The target is the iron-sulfur cluster assembly protein CyaY from Photobacterium profundum: MMNDTEFHKLVDHALMIIEEGIDESGADIESETTGNVLTLEFENRSQIVINRQEPLHELWLASKSGGYHFKYNNGEWHCTRSGEEFFALVKRECSVHAGETVDWS

The starting design is an 83-residue minibinder: NNEEVKRFLKHKDPYEILVYQFVEFLLEEYIEKYGKEGITEEIQSAIISRTKNKVKEQMEVKEEKVLELIEEMAKEVLEELLQ

The predicted pose of the binder on its target:
């Protein structure tokens, strides 16, 4: 069972991958961390908010169009409703908001 | 202080997204526990207060005026969801 310290380390790593991936992609996306919340802002002024829920050990992602919750299992974060892998979902949502393909390795 | 309030008023969207997310989550949780008819005024006040406290924690809000505005946001979102 994952403890809170391990949870926070896994989340910190995931958020670092997102920030580094966005930089690598070359997309015009501004990122900002306020407290424990990562906000992505796109050229069209839309936003994605990524935060963590310690009591549930979940990553949450939301925009004005809806939200997703993710749990960590076997080395990956997966959406609790659809099973979609977290980074795949982030790339897809960023591509929609940016109006161009956002990808990284 | 005025700078946190000014920043909040200029950049409200992240707060609105968080508020909506928490109000919706808490409302679903209370409906599951008590049923739709069990969403009393006391439960509604609890949802608003818990949302405010959660956003305060997540965004590290320090100014009481900003907390008051977040509380009003939570109230508005809850009223919308209960319609």
């Amino acid at each position: 069972m994952m403890n809170d310290t391990e949870f926070h380390k896994l989340v910190d790593h995931a958020l670092m991958i997102i920030e580094e991936g966005i930089d690598e992609s070359g997309a015009d996306i501004e990122s900002e961390t306020t407290g424990n919340v990562l906000t992505l802002e796109f050229e069209n002024r839309s936003q994605i908010v990524i935060n963590r829920q310690e009591p549930l050990h979940e990553l949450w992602l939301a925009s004005k169009s809806g939200g997703y919750h993710f749990k960590y299992n076997n080395g990956e974060w997966h959406c609790t409703r659809s099973g979609e892998e977290f980074f795949a979902l982030v790339k897809r949502e960023c591509s929609v908001h940016a109006g161009e393909t956002v990808d990284w390795s | 202080n005025n700078e946190e309030v000014k920043r909040f008023l200029k950049h409200k969207d992240p707060y609105e997204i968080l508020v909506y997310q928490f109000v919706e989550f808490l409302l679903e949780e209370y409906i599951e526990k008590y049923g739709k008819e069990g969403i009393t005024e006391e439960i509604q006040s609890a949802i608003i207060s818990r949302t405010k406290n959660k956003v305060k924690e997540q965004m590290e809000v320090k100014e009481e005026k900003v907390l008051e505005l977040i509380e009003e946001m939570a109230k508005e979102v809850l009223e919308e969801l209960l319609q």

The site spans a face of the target's β-sheet and its neighboring loops and helical turn. From the binder's first helix, Ile17 and Leu18 cover a patch around target Val37, Val49 and Ala62, while Gln21, Phe22 and Phe25 gather around target Trp60. The end of the second helix meets the target loop at Gly35 and Asn36. Structures and outcomes alike come from computational prediction, with no assay behind them.

What would you expect if Arg7Phe/Phe25His were applied to the starting design? Expect much weaker binding, likely. Binder Arg7 originally forms a salt bridge with target Glu32, and Phe25 rests against target Leu56 and Trp60. The variant cannot be placed reliably, so neither substitution can be singled out. The starting design remains the current lead.

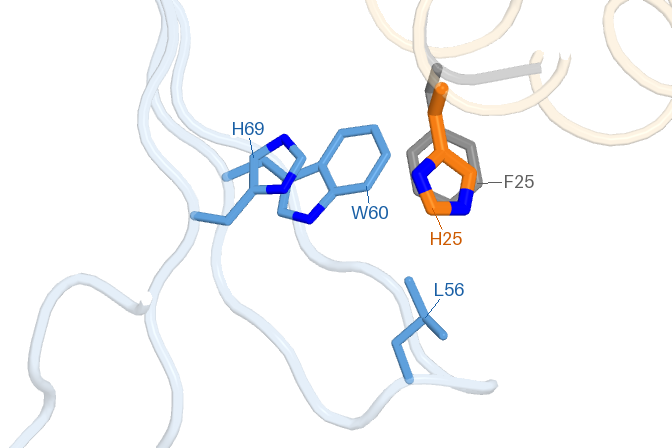
Phe25His is shown beside target Leu56, Trp60 and His69, with the old side chain gray, the new one orange and target residues blue. The close-ups each come from a single predicted structure, whose polar contacts are dashed; the text counts only contacts that most of the models share.

Would you estimate that Arg7Ser/Gln58Asn improves, impairs or maintains binding? It is predicted to impair it. Ser7 gives up the salt bridge to target Glu32. Asn58 keeps the main-chain hydrogen bond with target Asn36 but loses glutamine's bond to the backbone of target Arg52. Either loss could matter, and the pair is dropped.

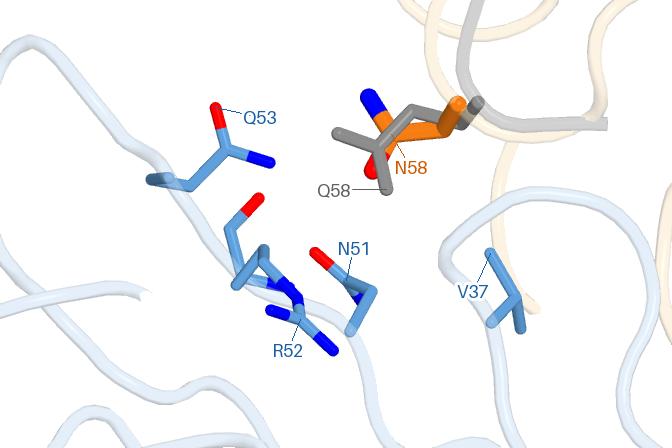
Gln58Asn is shown with target Val37, Asn51, Arg52 and Gln53.

Is Gln21Leu worth making? Probably not; binding is predicted to fall sharply. Binder Gln21 hydrogen-bonds to target Asn51 and lies against Trp60, whereas the leucine variant has no dependable docked arrangement. A branched, nonpolar side chain may fit poorly in this partly polar spot.

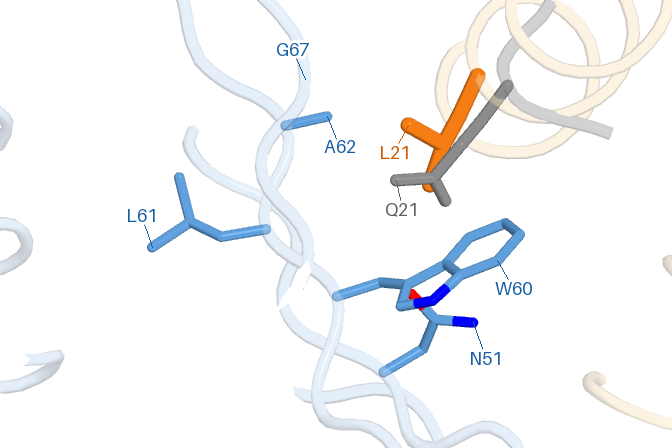
Gln21Leu is shown among target Asn51, Trp60, Leu61, Ala62 and Gly67.

Does Asp13Leu tend to improve or spoil binding? In the prediction, it improves it. Leucine surrenders aspartate's salt bridge with target Lys64, but still lies against that residue and also reaches target Gln47. Both have hydrocarbon stems beneath their polar tips, and covering these may be worth more than an exposed charge pair. This design becomes the current lead.

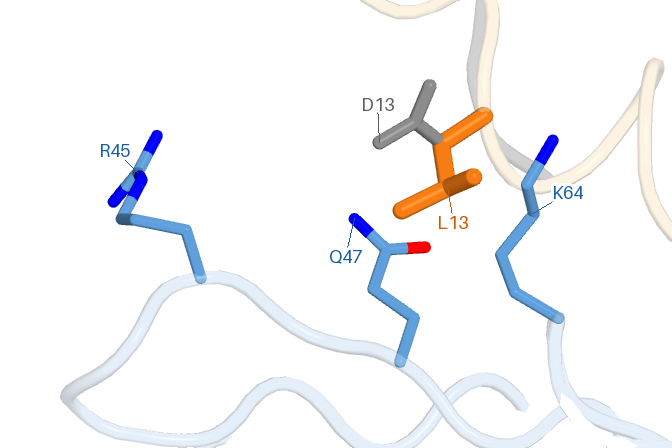
Asp13Leu is shown with target Arg45, Gln47 and Lys64.

What would you expect from Pro14Thr/Gln21Tyr on the current lead? Expect far weaker binding. Binder Pro14 and Gln21 sit against target Gln47 and Trp60, respectively, but the variant docks differently. Thr14 hydrogen-bonds to target Asn51, while Tyr21 bonds to the backbone of target Gln47 and contacts Ser63, Lys64 and His97. The large ring may not fit the original arrangement, though this trial does not isolate it.

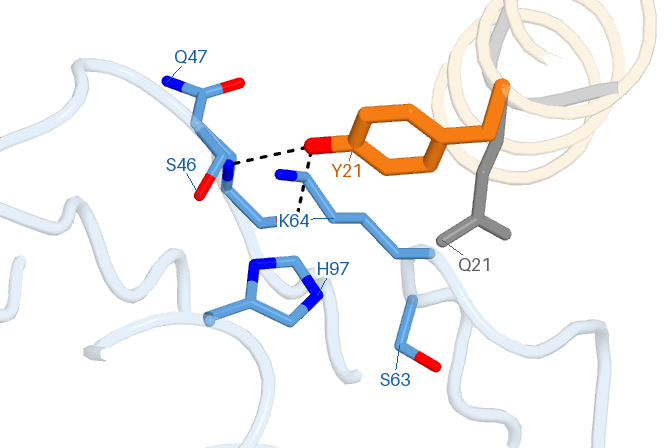
Gln21Tyr is shown with target Ser46, Gln47, Ser63, Lys64 and His97, the old binder overlaid on the new pose.

Is Phe25Trp/Met59Asn likely to improve, impair or maintain binding? A large impairment is predicted. In the current lead, Phe25 touches target Leu56, Trp60 and His69, and Met59 covers target Thr34 and Val37. The variant yields no trustworthy complex. Crowding by the bigger ring and loss of methionine's nonpolar surface are both plausible causes.

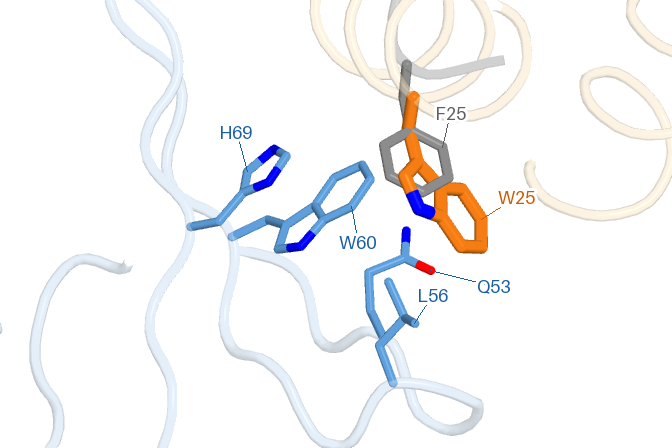
Phe25Trp is shown with target Gln53, Leu56, Trp60 and His69.

Would Pro14Asn be worth it? Probably not, as predicted binding drops steeply. Where proline simply leans on target Gln47, Asn14 hydrogen-bonds to target Thr39 and, through its backbone, to Gln47. Meanwhile, binder Ile17 loses contact with Gln47. The new bonds may fail to repay the disturbed packing and the cost of stripping water from an amide.

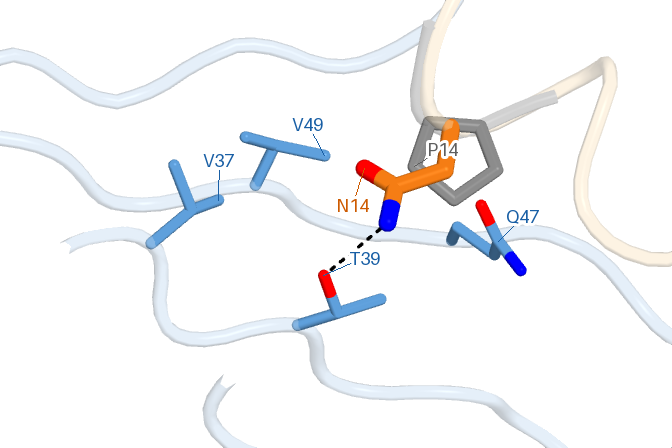
Pro14Asn is shown with target Val37, Thr39, Gln47 and Val49.

Does Gln58Asn alone help or spoil binding? It seems to do neither in the prediction. The shorter side chain loses hydrogen bonds to target Asn51 and the Arg52 backbone, but the main-chain bond to target Asn36 survives. New contacts, including one from binder Lys54 to target Gln53, may compensate. This casts suspicion on Arg7Ser in the earlier pair, although the background differs. The current lead keeps Gln58.

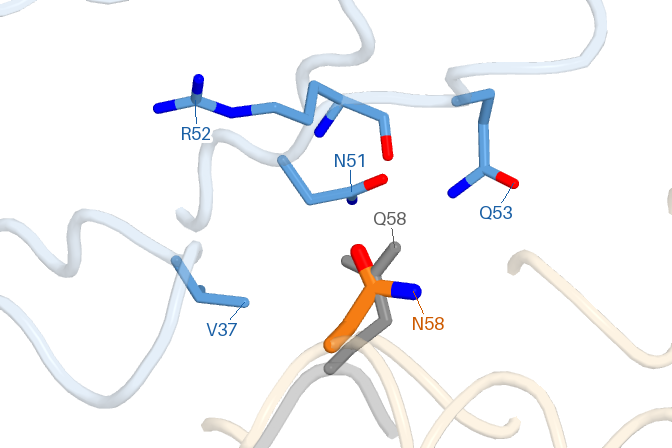
Gln58Asn is shown near target Val37, Asn51, Arg52 and Gln53.

What would happen if Gln21Asn were applied? Expect weaker binding, likely. Asn21 retains the contact with target Trp60 and adds Ala62. Elsewhere, however, binder Glu16 loses its salt bridge to target Lys64, and binder Phe25 parts from target Leu56. The same losses accompany the neutral result of the previous trial, so they do not by themselves explain this one.

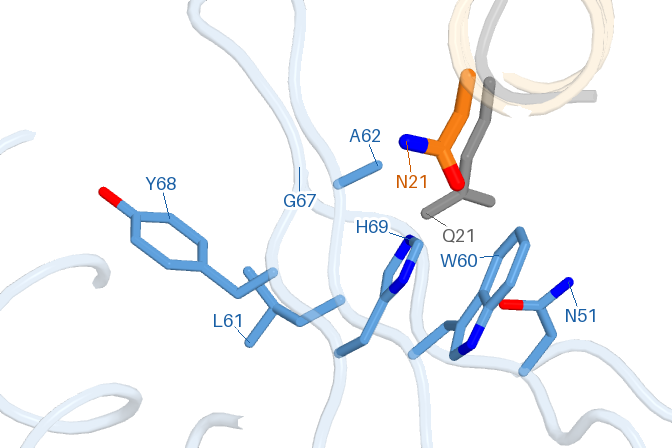
Gln21Asn is shown amid target residues including Asn51, Trp60, Ala62 and His69.

Do you estimate that Pro14Thr/Gln21Ser improves, impairs or maintains binding? It is predicted to improve it. Thr14 replaces proline's simple contact with target Gln47 by hydrogen bonds from both backbone and side chain. Ser21 only grazes target Trp60, which glutamine lay against. Both substitutions enter the current lead. Since Thr14 also appears in the unfavorable pairing with Tyr21, the contrast points to tyrosine as the problem there.

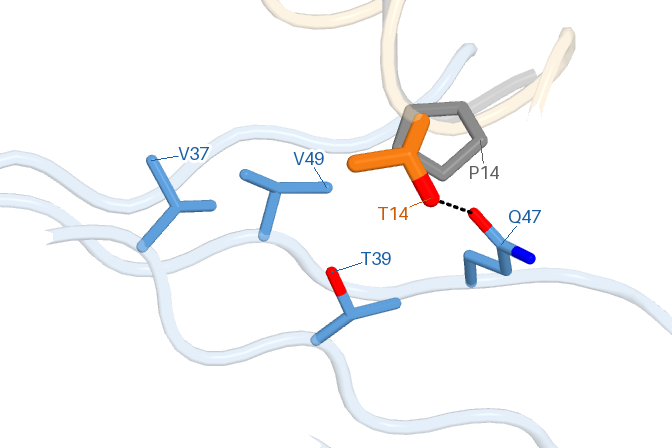
Pro14Thr is shown with target Val37, Thr39, Gln47 and Val49.

How about Leu13Glu/Glu29Arg: is it worthwhile? Probably not; binding is predicted to fall. Glu13 keeps leucine's contacts with target Gln47 and Lys64 but loses Ser46, and binder Ile17 pulls away from Gln47 and Lys64. Binder position 29 has no lasting contact with the target as either residue, which suggests that position 13 is responsible.

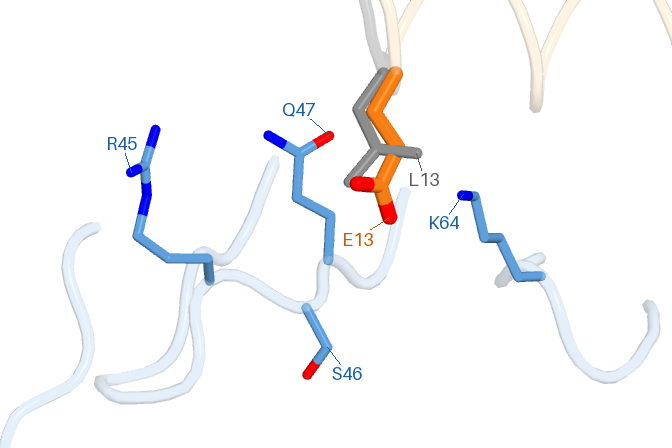
Leu13Glu is shown with target Arg45, Ser46, Gln47 and Lys64.

Does Leu13Glu by itself tend to improve or spoil binding? It spoils predicted binding. Contact with target Ser46 again disappears, and binder Ile17 leaves target Lys64. Glutamate forms no salt bridge with that lysine despite touching it. With aspartate and glutamate both trailing leucine, this position appears to value nonpolar packing above complementary charge.

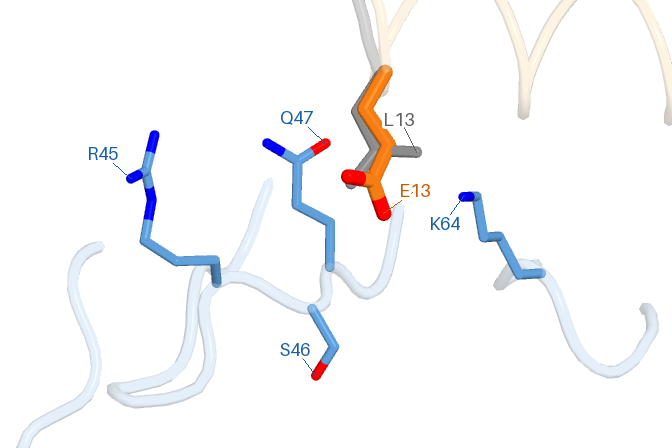
Leu13Glu is shown beside target Arg45, Ser46, Gln47 and Lys64.

What would you expect of Leu13Glu/Leu18Ile? Expect weaker binding, probably. Glu13 once more lacks the contact with target Ser46, while Ile18 covers target Val37 and Val49 just as leucine does. Glutamate alone is enough to cause a decline, so isoleucine offers no rescue, but its own effect is unresolved.

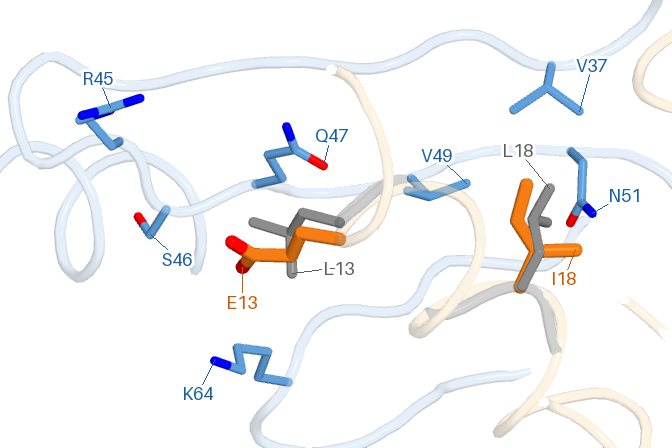
Leu13Glu/Leu18Ile is shown with target Val37, Arg45, Ser46, Gln47, Val49, Asn51 and Lys64.

Will the reversion Thr14Pro improve, impair or maintain binding? The prediction is that it impairs it. Proline has neither a backbone NH nor a hydroxyl, so the hydrogen bonds to target Gln47 vanish, leaving only glancing contact with target Thr39, Gln47 and Val49. This isolates a benefit of Thr14 when Ser21 is present, and threonine stays.

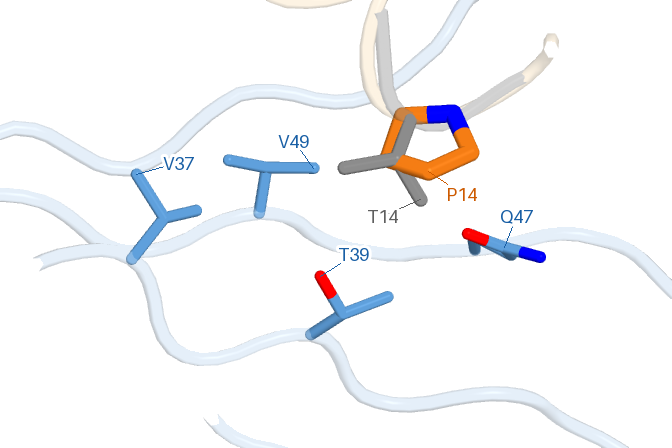
Thr14Pro is shown with target Val37, Thr39, Gln47 and Val49.

Is Gln58Asn worth making now that Thr14 and Ser21 are in place? Not for binding; little change is expected. Asn58 again keeps the main-chain bond to target Asn36 and loses the bonds to Asn51 and Arg52, this time also touching target Val37. The backbone pairing may matter more than side-chain reach. The current lead is unchanged.

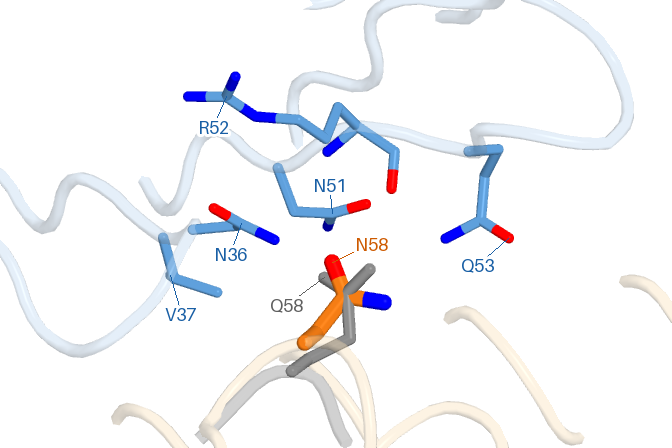
Gln58Asn is shown with target Asn36, Val37, Asn51, Arg52 and Gln53.

Would Lys12Arg/Phe22Gln tend to improve or spoil binding? It improves predicted binding slightly. Gln22 exchanges phenylalanine's packing against target Gln53 and Trp60 for a hydrogen bond to Gln53. Binder His11, Thr14 and Leu18 gain contacts with target Glu32, Val49 and Asn51, respectively. Neither lysine nor arginine at binder position 12 engages the target consistently, so Gln22 is the likelier contributor, though it is not tested alone. Both join the current lead.

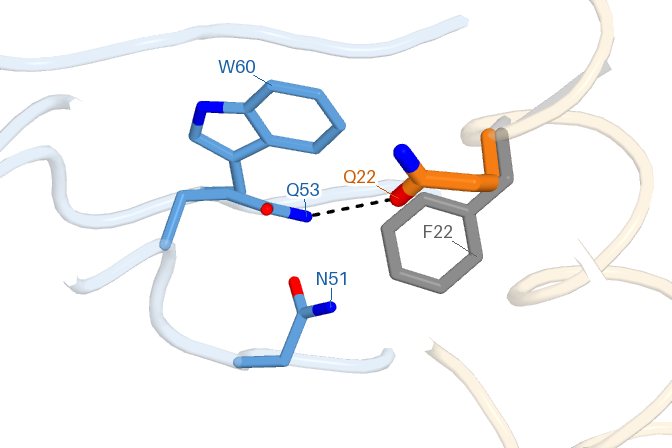
Phe22Gln is shown with target Asn51, Gln53 and Trp60.

What would you expect if Gln22Met/Arg50Met were applied? Expect roughly unchanged binding. Met22 trades the hydrogen bond with target Gln53 for contact with Trp60, perhaps an even exchange. Position 50, in the binder's second helix, has no stable target partner before or after. The pair is not carried forward.

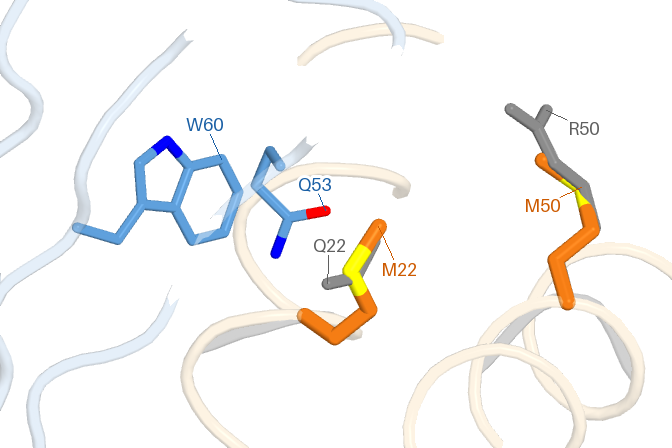
Gln22Met/Arg50Met is shown with target Gln53 and Trp60.

The best design overall carries Lys12Arg/Asp13Leu/Pro14Thr/Gln21Ser/Phe22Gln, has a confidently modelled interface, and is predicted to bind far better than the start: NNEEVKRFLKHRLTYEILVYSQVEFLLEEYIEKYGKEGITEEIQSAIISRTKNKVKEQMEVKEEKVLELIEEMAKEVLEELLQ

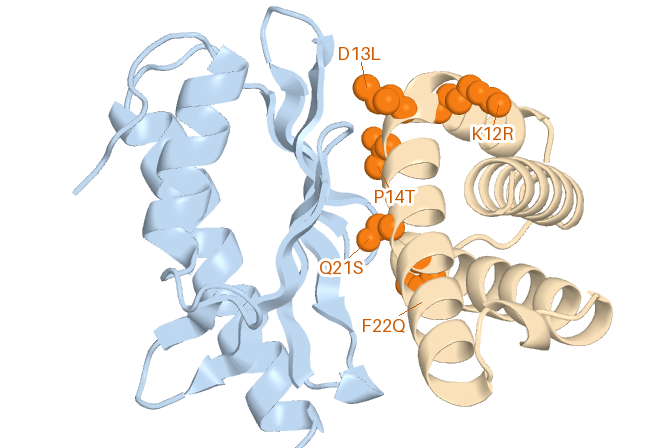
The final complex is shown with the target pale blue, the binder pale orange and the side chains that differ from the start as orange spheres.

Against this target, the predictions favor a nonpolar core edged with well-placed polar groups. Binder Ile17 and Leu18 cover the sheet around target Val49, Phe25 meets target Leu56 and Trp60, and Met59 covers target Thr34 and Val37, although none is changed in isolation. At the rim, binder His11 hydrogen-bonds to target Glu32, and binder Glu16 and Glu28 pair with target Lys64 and Arg81.

Near target Gln47, the predictions favor leucine over an acidic residue at binder position 13, and threonine at 14, where proline does worse and asparagine much worse. Position 21 accommodates a small serine alongside Thr14, while leucine, tyrosine and asparagine are disfavored. Position 22 appears to accept either a hydrogen-bonding or a nonpolar side chain, and position 58 takes glutamine or asparagine with its backbone paired to target Asn36. The predictions also argue against replacing Phe25 together with Arg7 or Met59, and against adding a hydrogen bond or an opposite charge at the expense of the surrounding packing.